User: The target is a carrier domain-containing protein from Nocardia.

Target sequence: MTSQSLRTDELWKSVVEVISREFDVPADALEPETLLLHIEGADSIKQLRAVTQLEHMFGVTLMTAAVPPAQSLSDLVTQIGGLREANGGQ

Starting antibody Fv, numbered sequentially along each chain: VH: QVQLVQSGAEVKKPGSSVKVSCKASGGTISNYAISWVRQAPGQGLEWMGGIILNFDKTNYAQKFQGRVTITADESTSTAYMELSSLRSEDTAVYYCARAPLRDSDDDDEDEEERYIWGQGTTVTVSS VL: QSALTQPASVSASPGQSITISCTGTSSDTWLVEYLSWYQQHPGKAPKLLIFDVSKRPSGVSHRFSGSKSGNTASLTISGLQAEDEADYYCASFYITTFFVFGTGTKVTVL

In silico complex, binder last:
Amino acid sequence: MTSQSLRTDELWKSVVEVISREFDVPADALEPETLLLHIEGADSIKQLRAVTQLEHMFGVTLMTAAVPPAQSLSDLVTQIGGLREANGGQ
Amino acid sequence: QVQLVQSGAEVKKPGSSVKVSCKASGGTISNYAISWVRQAPGQGLEWMGGIILNFDKTNYAQKFQGRVTITADESTSTAYMELSSLRSEDTAVYYCARAPLRDSDDDDEDEEERYIWGQGTTVTVSS
Amino acid sequence: QSALTQPASVSASPGQSITISCTGTSSDTWLVEYLSWYQQHPGKAPKLLIFDVSKRPSGVSHRFSGSKSGNTASLTISGLQAEDEADYYCASFYITTFFVFGTGTKVTVL
């Protein structure tokens, strides 16, 4: 088990916790391939709350026109990880 | 009824800045996304950026690379867009547009007054 | 390029029906999930015709309808009238502040 693998697992766990809470769905119903727009009860306010919390939690900017929004949970995790590395990771 | 009333036409020199206002007359901006969209002569619609005041969120199109600043004043129900370092290519009509933030539990139907555009502001950049 | 593509022009005679397509790339499936349609007459601001793919605001004629299939959204104008001669734009946004506008379609009433 590598430190990169452990960091990815912790990032996944944090993202799932936020999505589960804001969308009011069980965490075990969320898979890497789950599409954000297809989560039961998805709406723009829930998405905005989740994105805002993730931005604050990880010190990144997710609402940007530079890249299309993440579609799956795995895309979102990858996007957050990449943005954290770009910020220097201190 | 609710209207978005924009400030008047402007003629600017290259290198200067312009600030356009957008007032929600008879309504509010607090529960809405306010976008700024421009249209150069004979061209299509181009999104510049927007603000969601209730969430303290502002987002900008990459093309405008730090030249655009979008702000809002809740007490006057007015949004602002400032574009700096003007070039002749910035000659366009600039629109503000308002769209509601929707909740899945909200049973309000969208009505014309909830999705509205300002009348447009012509900005001409010439020497 | 991740753009919404529309035909440059469509024309028909009064009373006919037309359909305007708005196609995103297959890799950007979100582009058509929250798609709206706008009508713009010369010298005027755009006017919302359709939101959330198929929903029509009050005050918009039932002659306007929207649908989607795959990565393509469609606006249908039935019973074409002279005043329908205008430019039409699809637009997509996600999390309400990210916009992509279609390339625009000029509708000519013959």

All structures and outcomes here are computed predictions, not measurements.

Trial 1 makes heavy-chain N59->G and D103->Y. N59 rests against target T64, while D103 touches target I45 and lies near the like-charged D43. How do these substitutions alter the interaction?

Advisor: The predicted interaction is greatly diminished, so the starting design remains the parent, the best design so far. The variant cannot be placed reliably on the target, leaving no contacts to explain the drop.

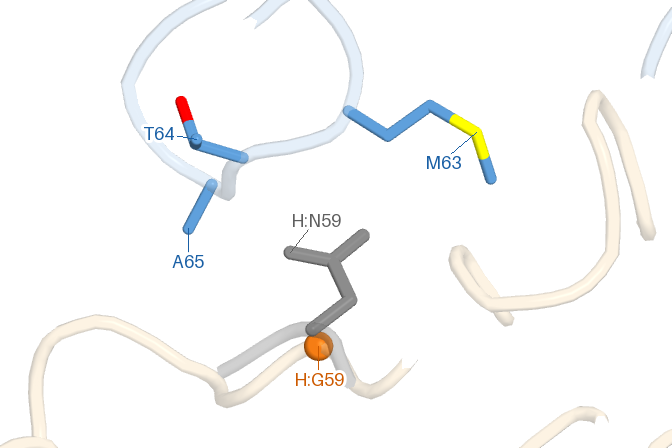
Heavy-chain N59->G beside target M63, T64 and A65, with the old side chain gray, the new residue orange and target residues blue. Here and below, any dashes link polar atoms that lie close in one sampled model; the discussion ignores those that don't recur across predictions.

User: Trial 2 makes heavy-chain F55->W and K57->T in CDR-H2. F55 touches target L48; K57 forms a salt bridge with target E55 and contacts M63. Does this variant bind less or more avidly than the parent?

Advisor: Far less avidly, by prediction, and the parent stays. The binding geometry is uncertain. Threonine cannot keep the salt bridge and tryptophan needs more room, so either could contribute.

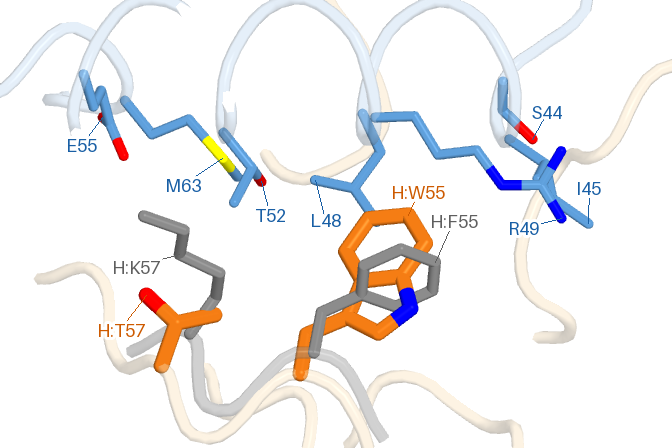
Heavy-chain F55->W and K57->T overlaid on the parent's pose, near target L48, E55 and M63.

User: Trial 3 makes light-chain S27->R and T97->S. The S27 backbone hydrogen-bonds to target Q71, and T97 touches target M63. Will the target be bound less tightly?

Advisor: No, about equally tightly in the prediction, and neither substitution is kept. R27 retains the backbone bond, which needs no particular side chain. S97 leaves target M63, suggesting that contact is dispensable or offset by shifts elsewhere.

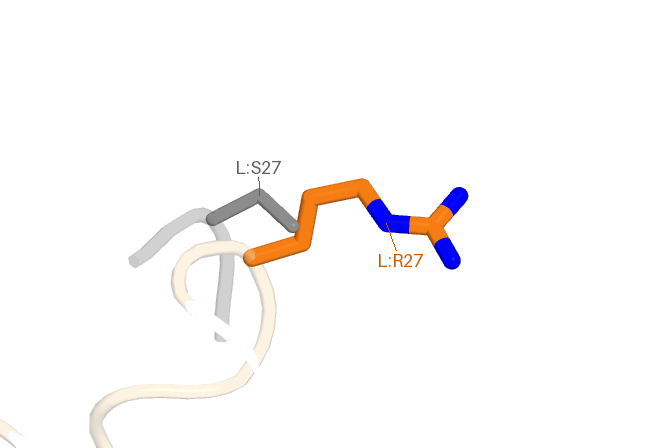
Light-chain S27->R, with no target residue near enough to draw.

User: Trial 4 makes heavy-chain D103->I and light-chain T96->L. D103 sits by target D43 and I45, and T96 grazes target S44. What happens to the interaction?

Advisor: It is predicted to weaken, and the parent stands. No dependable pose emerges, so the cause is unclear, but removing an apparent charge repulsion is not enough to improve this pair.

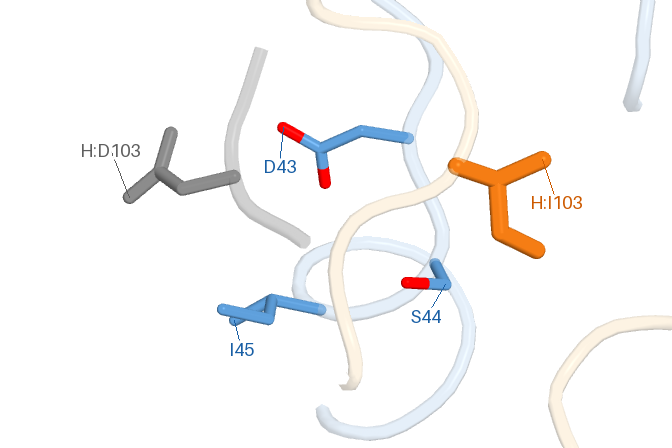
Heavy-chain D103->I overlaid on the parent's pose, beside target D43, S44 and I45.

User: Trial 5 makes heavy-chain S104->E and light-chain I95->F. S104 hydrogen-bonds to target D43 through backbone and side chain; I95 lies against target Q47, L48 and M63. Is binding less or more avid?

Advisor: Predicted binding is about equally avid, so the parent is unchanged. E104 keeps the backbone bond and forms a salt bridge with target K46, but gives up the side-chain bond to D43. F95 loses target L48. These gains and losses may cancel.

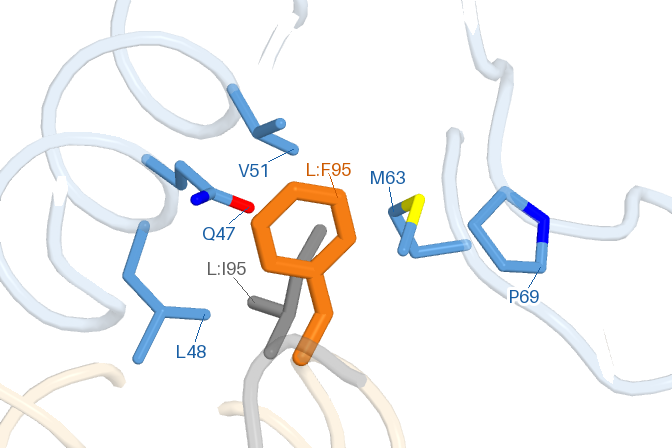
Light-chain I95->F among target Q47, L48, V51, M63 and P69.

User: Trial 6 makes heavy-chain I52->L and S104->R. I52 contacts target L48, and S104 bonds to target D43. Will the target be held less tightly?

Advisor: Yes, less tightly by prediction, and both are dropped. Arginine might seem suited to an acidic neighbor, but the modelled arrangement is too uncertain to show any pairing or explain the loss.

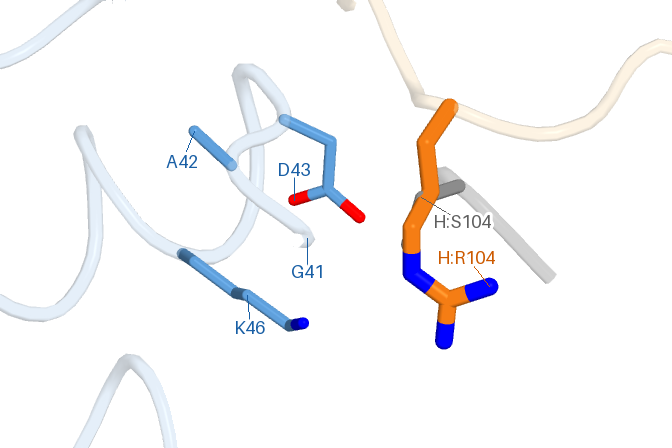
Heavy-chain S104->R near target G41, D43 and K46.

User: Trial 7 makes heavy-chain R102->F and light-chain I95->V. R102 skims target D43, S44 and I45, while I95 meets target Q47, L48 and M63. How does the interaction change?

Advisor: The computed interaction is diminished, and the parent stays. There is no trustworthy pose. The shorter valine may underfill a largely hydrophobic patch, though phenylalanine could equally be responsible.

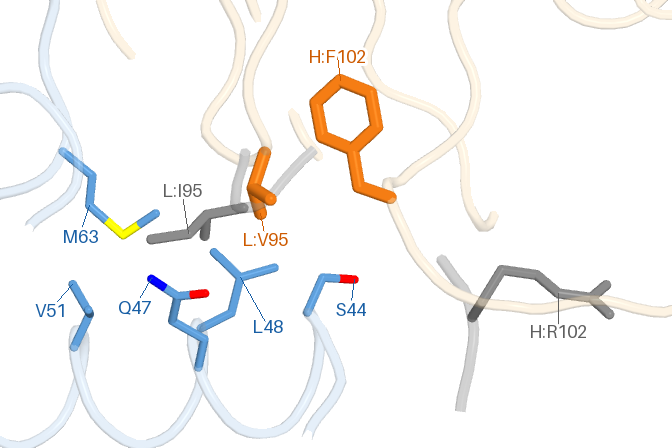
Light-chain I95->V and heavy-chain R102->F with target S44, Q47, L48 and M63.

User: Trial 8 makes light-chain D28->N and F98->Y. D28 brushes target P68 and Q71, and F98 rests on target P68 and P69. Does the variant bind less or more avidly?

Advisor: About equally avidly, as modelled, and neither is carried forward. N28 makes no lasting contact, while Y98 touches target A65 and P69. Keeping an aromatic ring probably preserves similar packing.

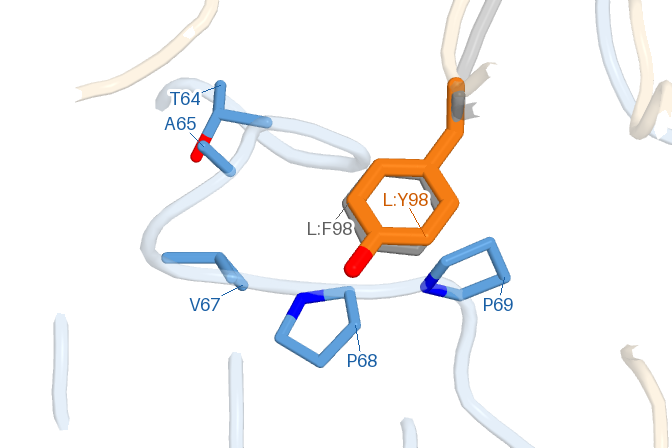
Light-chain F98->Y beside target A65, P68 and P69.

User: Trial 9 makes heavy-chain R102->H and light-chain T96->N, one in each CDR3. Both old residues graze target S44, and R102 also skims D43 and I45. Will binding be less tight?

Advisor: No, it is predicted to be tighter, and this becomes the parent. H102 contacts target D43 and makes backbone-to-backbone hydrogen bonds with S44 and I45. N96 makes such a bond with target A65 and touches P69. Both loops plausibly settle closer to the target's main chain, though neither substitution can be credited alone.

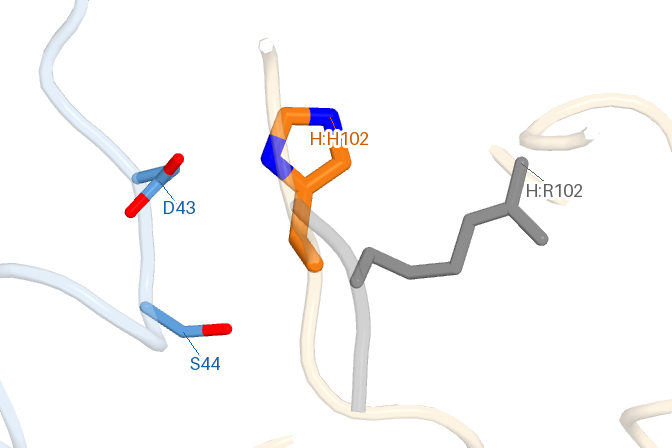
Heavy-chain R102->H next to target D43 and S44.

User: Trial 10 makes light-chain T29->V and Y94->N. In this parent, T29 hydrogen-bonds to target Q71 through backbone and side chain, and Y94 touches target P69. How is the interaction altered?

Advisor: The predicted interaction is enhanced, and both substitutions are kept. V29 retains the backbone bond and packs against target Q71, while N94 still meets P69. Light-chain N96 gains a bond to the target T64 backbone, and heavy-chain framework W47 reaches target A65. The benefit may come partly from this wider reseating.

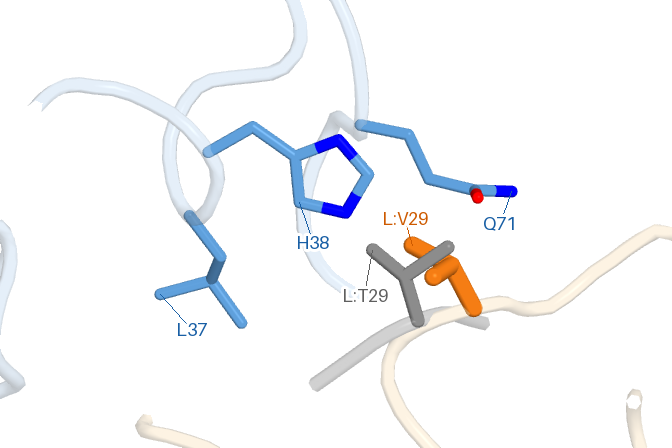
Light-chain T29->V near target L37, H38 and Q71.

User: Trial 11 makes heavy-chain K57->M and H102->S. K57 now touches target M63 and hydrogen-bonds to its backbone; H102 bonds backbone-to-backbone with target S44. Is binding less or more avid than the parent's?

Advisor: Much less avid in the prediction, so the parent stays. The variant's placement is unreliable. Methionine lacks lysine's hydrogen-bonding amine, and serine may support the loop differently, but their effects cannot be separated.

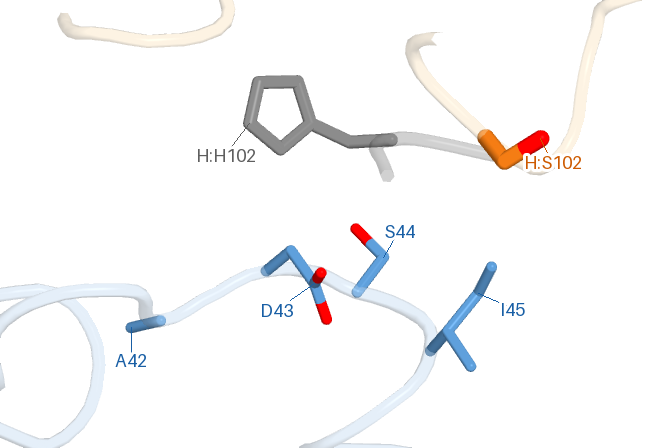
Heavy-chain H102->S overlaid on the parent's pose, by target D43, S44 and I45.

User: Trial 12 makes heavy-chain F55->I and K57->R. F55 lies against target L48 and R49, and K57 engages target M63. Will the target be bound less tightly?

Advisor: Yes, far less tightly by prediction, and neither is kept. I55 retains both neighbors, and R57 touches target M63 while trading the backbone bond for a salt bridge with E55. Heavy-chain W47 loses target A65. These modest changes do not readily explain so large a drop.

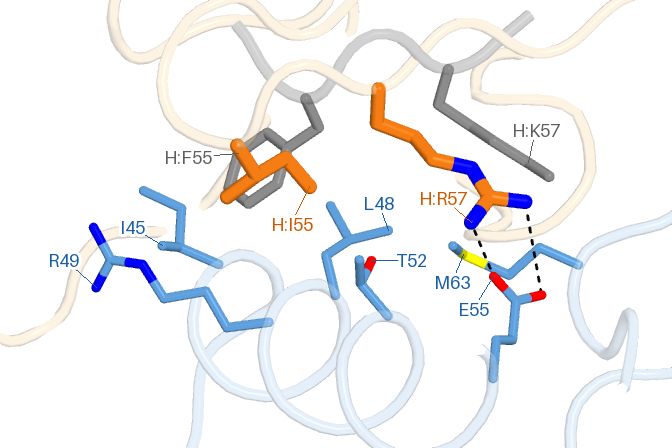
Heavy-chain F55->I and K57->R with target L48, R49, E55 and M63.

User: Trial 13 makes light-chain V29->T and N96->T, restoring two starting residues. V29 engages target Q71; N96 now touches target M63, T64 and P69 and bonds to the T64 and V67 backbone. What is the effect on the interaction?

Advisor: It is predicted to be greatly diminished, and the parent stands. T29 has no stable contact, and T96 keeps the packing without the hydrogen bonds. Asparagine's amide probably reaches backbone groups that threonine cannot, although the lost Q71 contact may also matter.

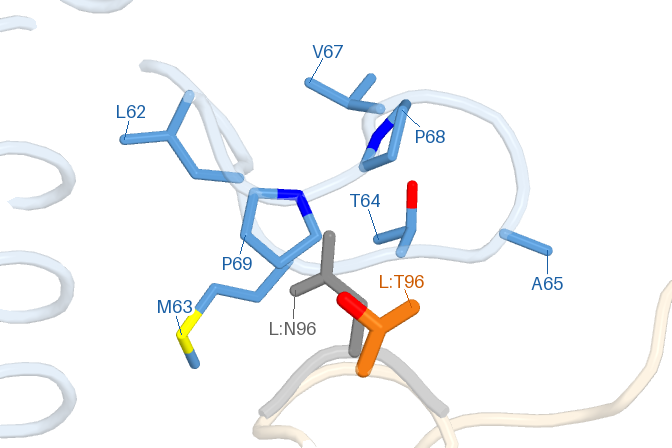
Light-chain N96->T among target M63, T64, V67 and P69.

User: Trial 14 makes light-chain W30->Y and V32->F in CDR-L1. W30 contacts target L37, Q47, P69 and Q71, while V32 has no consistent partner. Does this bind less or more avidly?

Advisor: More avidly, as computed, and it becomes the parent. Y30 keeps those contacts and adds a hydrogen bond to the target A70 backbone, while heavy-chain K57 loses its bond to target M63. Tyrosine's hydroxyl is a plausible source of the gain. F32 makes no regular contact, but could help indirectly by shaping the loop.

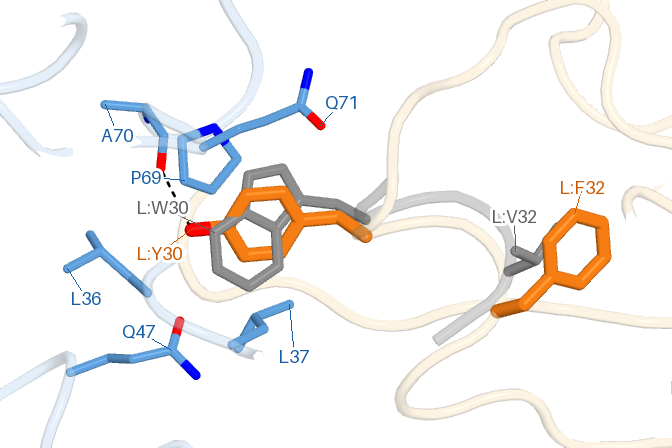
Light-chain W30->Y and V32->F with target L37, Q47, P69, A70 and Q71.

User: Trial 15 makes light-chain F93->L and N96->F. F93 just brushes target S44, and N96 packs along the target loop, bonding to the backbone of T64 and V67. Will binding be less tight?

Advisor: Yes, it is expected to be much less tight, and the parent stays. L93 has no steady partner. F96 touches target V51, M63 and P69, but its ring cannot replace the amide's hydrogen bonds. Light-chain V29 and Y30 lose their bonds too. Hydrophobic contact seems a poor exchange here, though L93 may share the blame.

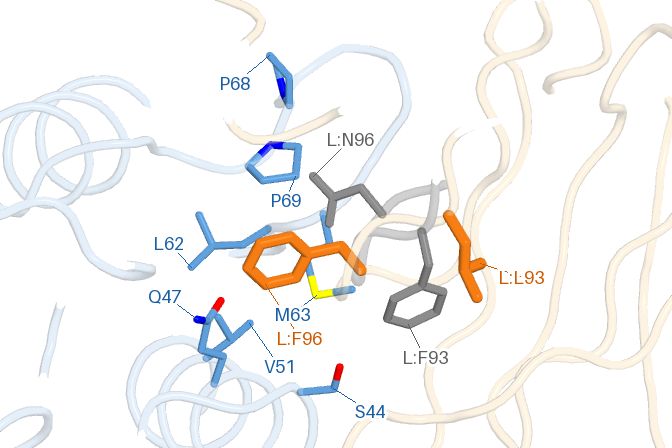
Light-chain F93->L and N96->F with target S44, V51, M63 and P69.

User: Which design is best overall, and what does this target want from a binder?

Advisor: The trial 14 design is best, with predicted binding far better than the start's. It carries heavy-chain R102->H and light-chain T29->V, W30->Y, V32->F, Y94->N and T96->N.

Final sequence: VH: QVQLVQSGAEVKKPGSSVKVSCKASGGTISNYAISWVRQAPGQGLEWMGGIILNFDKTNYAQKFQGRVTITADESTSTAYMELSSLRSEDTAVYYCARAPLHDSDDDDEDEEERYIWGQGTTVTVSS VL: QSALTQPASVSASPGQSITISCTGTSSDVYLFEYLSWYQQHPGKAPKLLIFDVSKRPSGVSHRFSGSKSGNTASLTISGLQAEDEADYYCASFNINTFFVFGTGTKVTVL

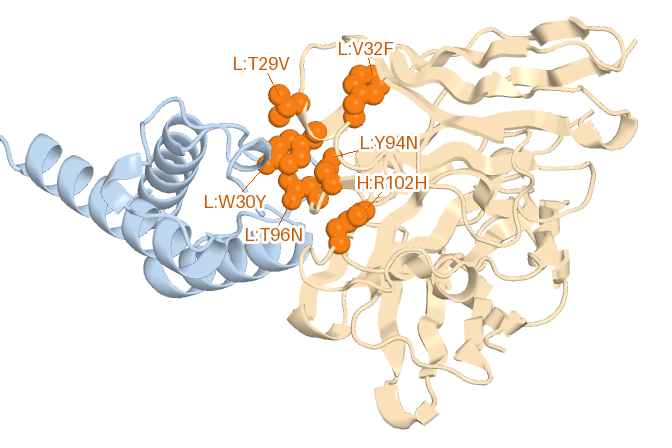
The whole final complex, with the target pale blue, the binder pale orange and side chains that differ from the start as orange spheres.

The predictions favor hydrophobic packing bordered by hydrogen bonds to the target's backbone. Heavy-chain I52, F55 and L101 and light-chain I95 gather around target L48. Beside them, heavy-chain H102 and S104 bond along target G41 to I45, and heavy-chain K57 reaches target E55 and M63.

On the light chain, the favored design has an amide at 96 for the target T64 and V67 backbone, a hydroxyl-bearing ring at 30 for target L37, P69 and A70, and a compact valine at 29 against target Q71.

The predictions argue against replacing heavy-chain K57 or F55 or light-chain N96, since every variant doing so falls sharply. A new salt bridge or a larger hydrophobic side chain does not guarantee a gain. Because substitutions come in pairs, each preference for a single position remains an inference.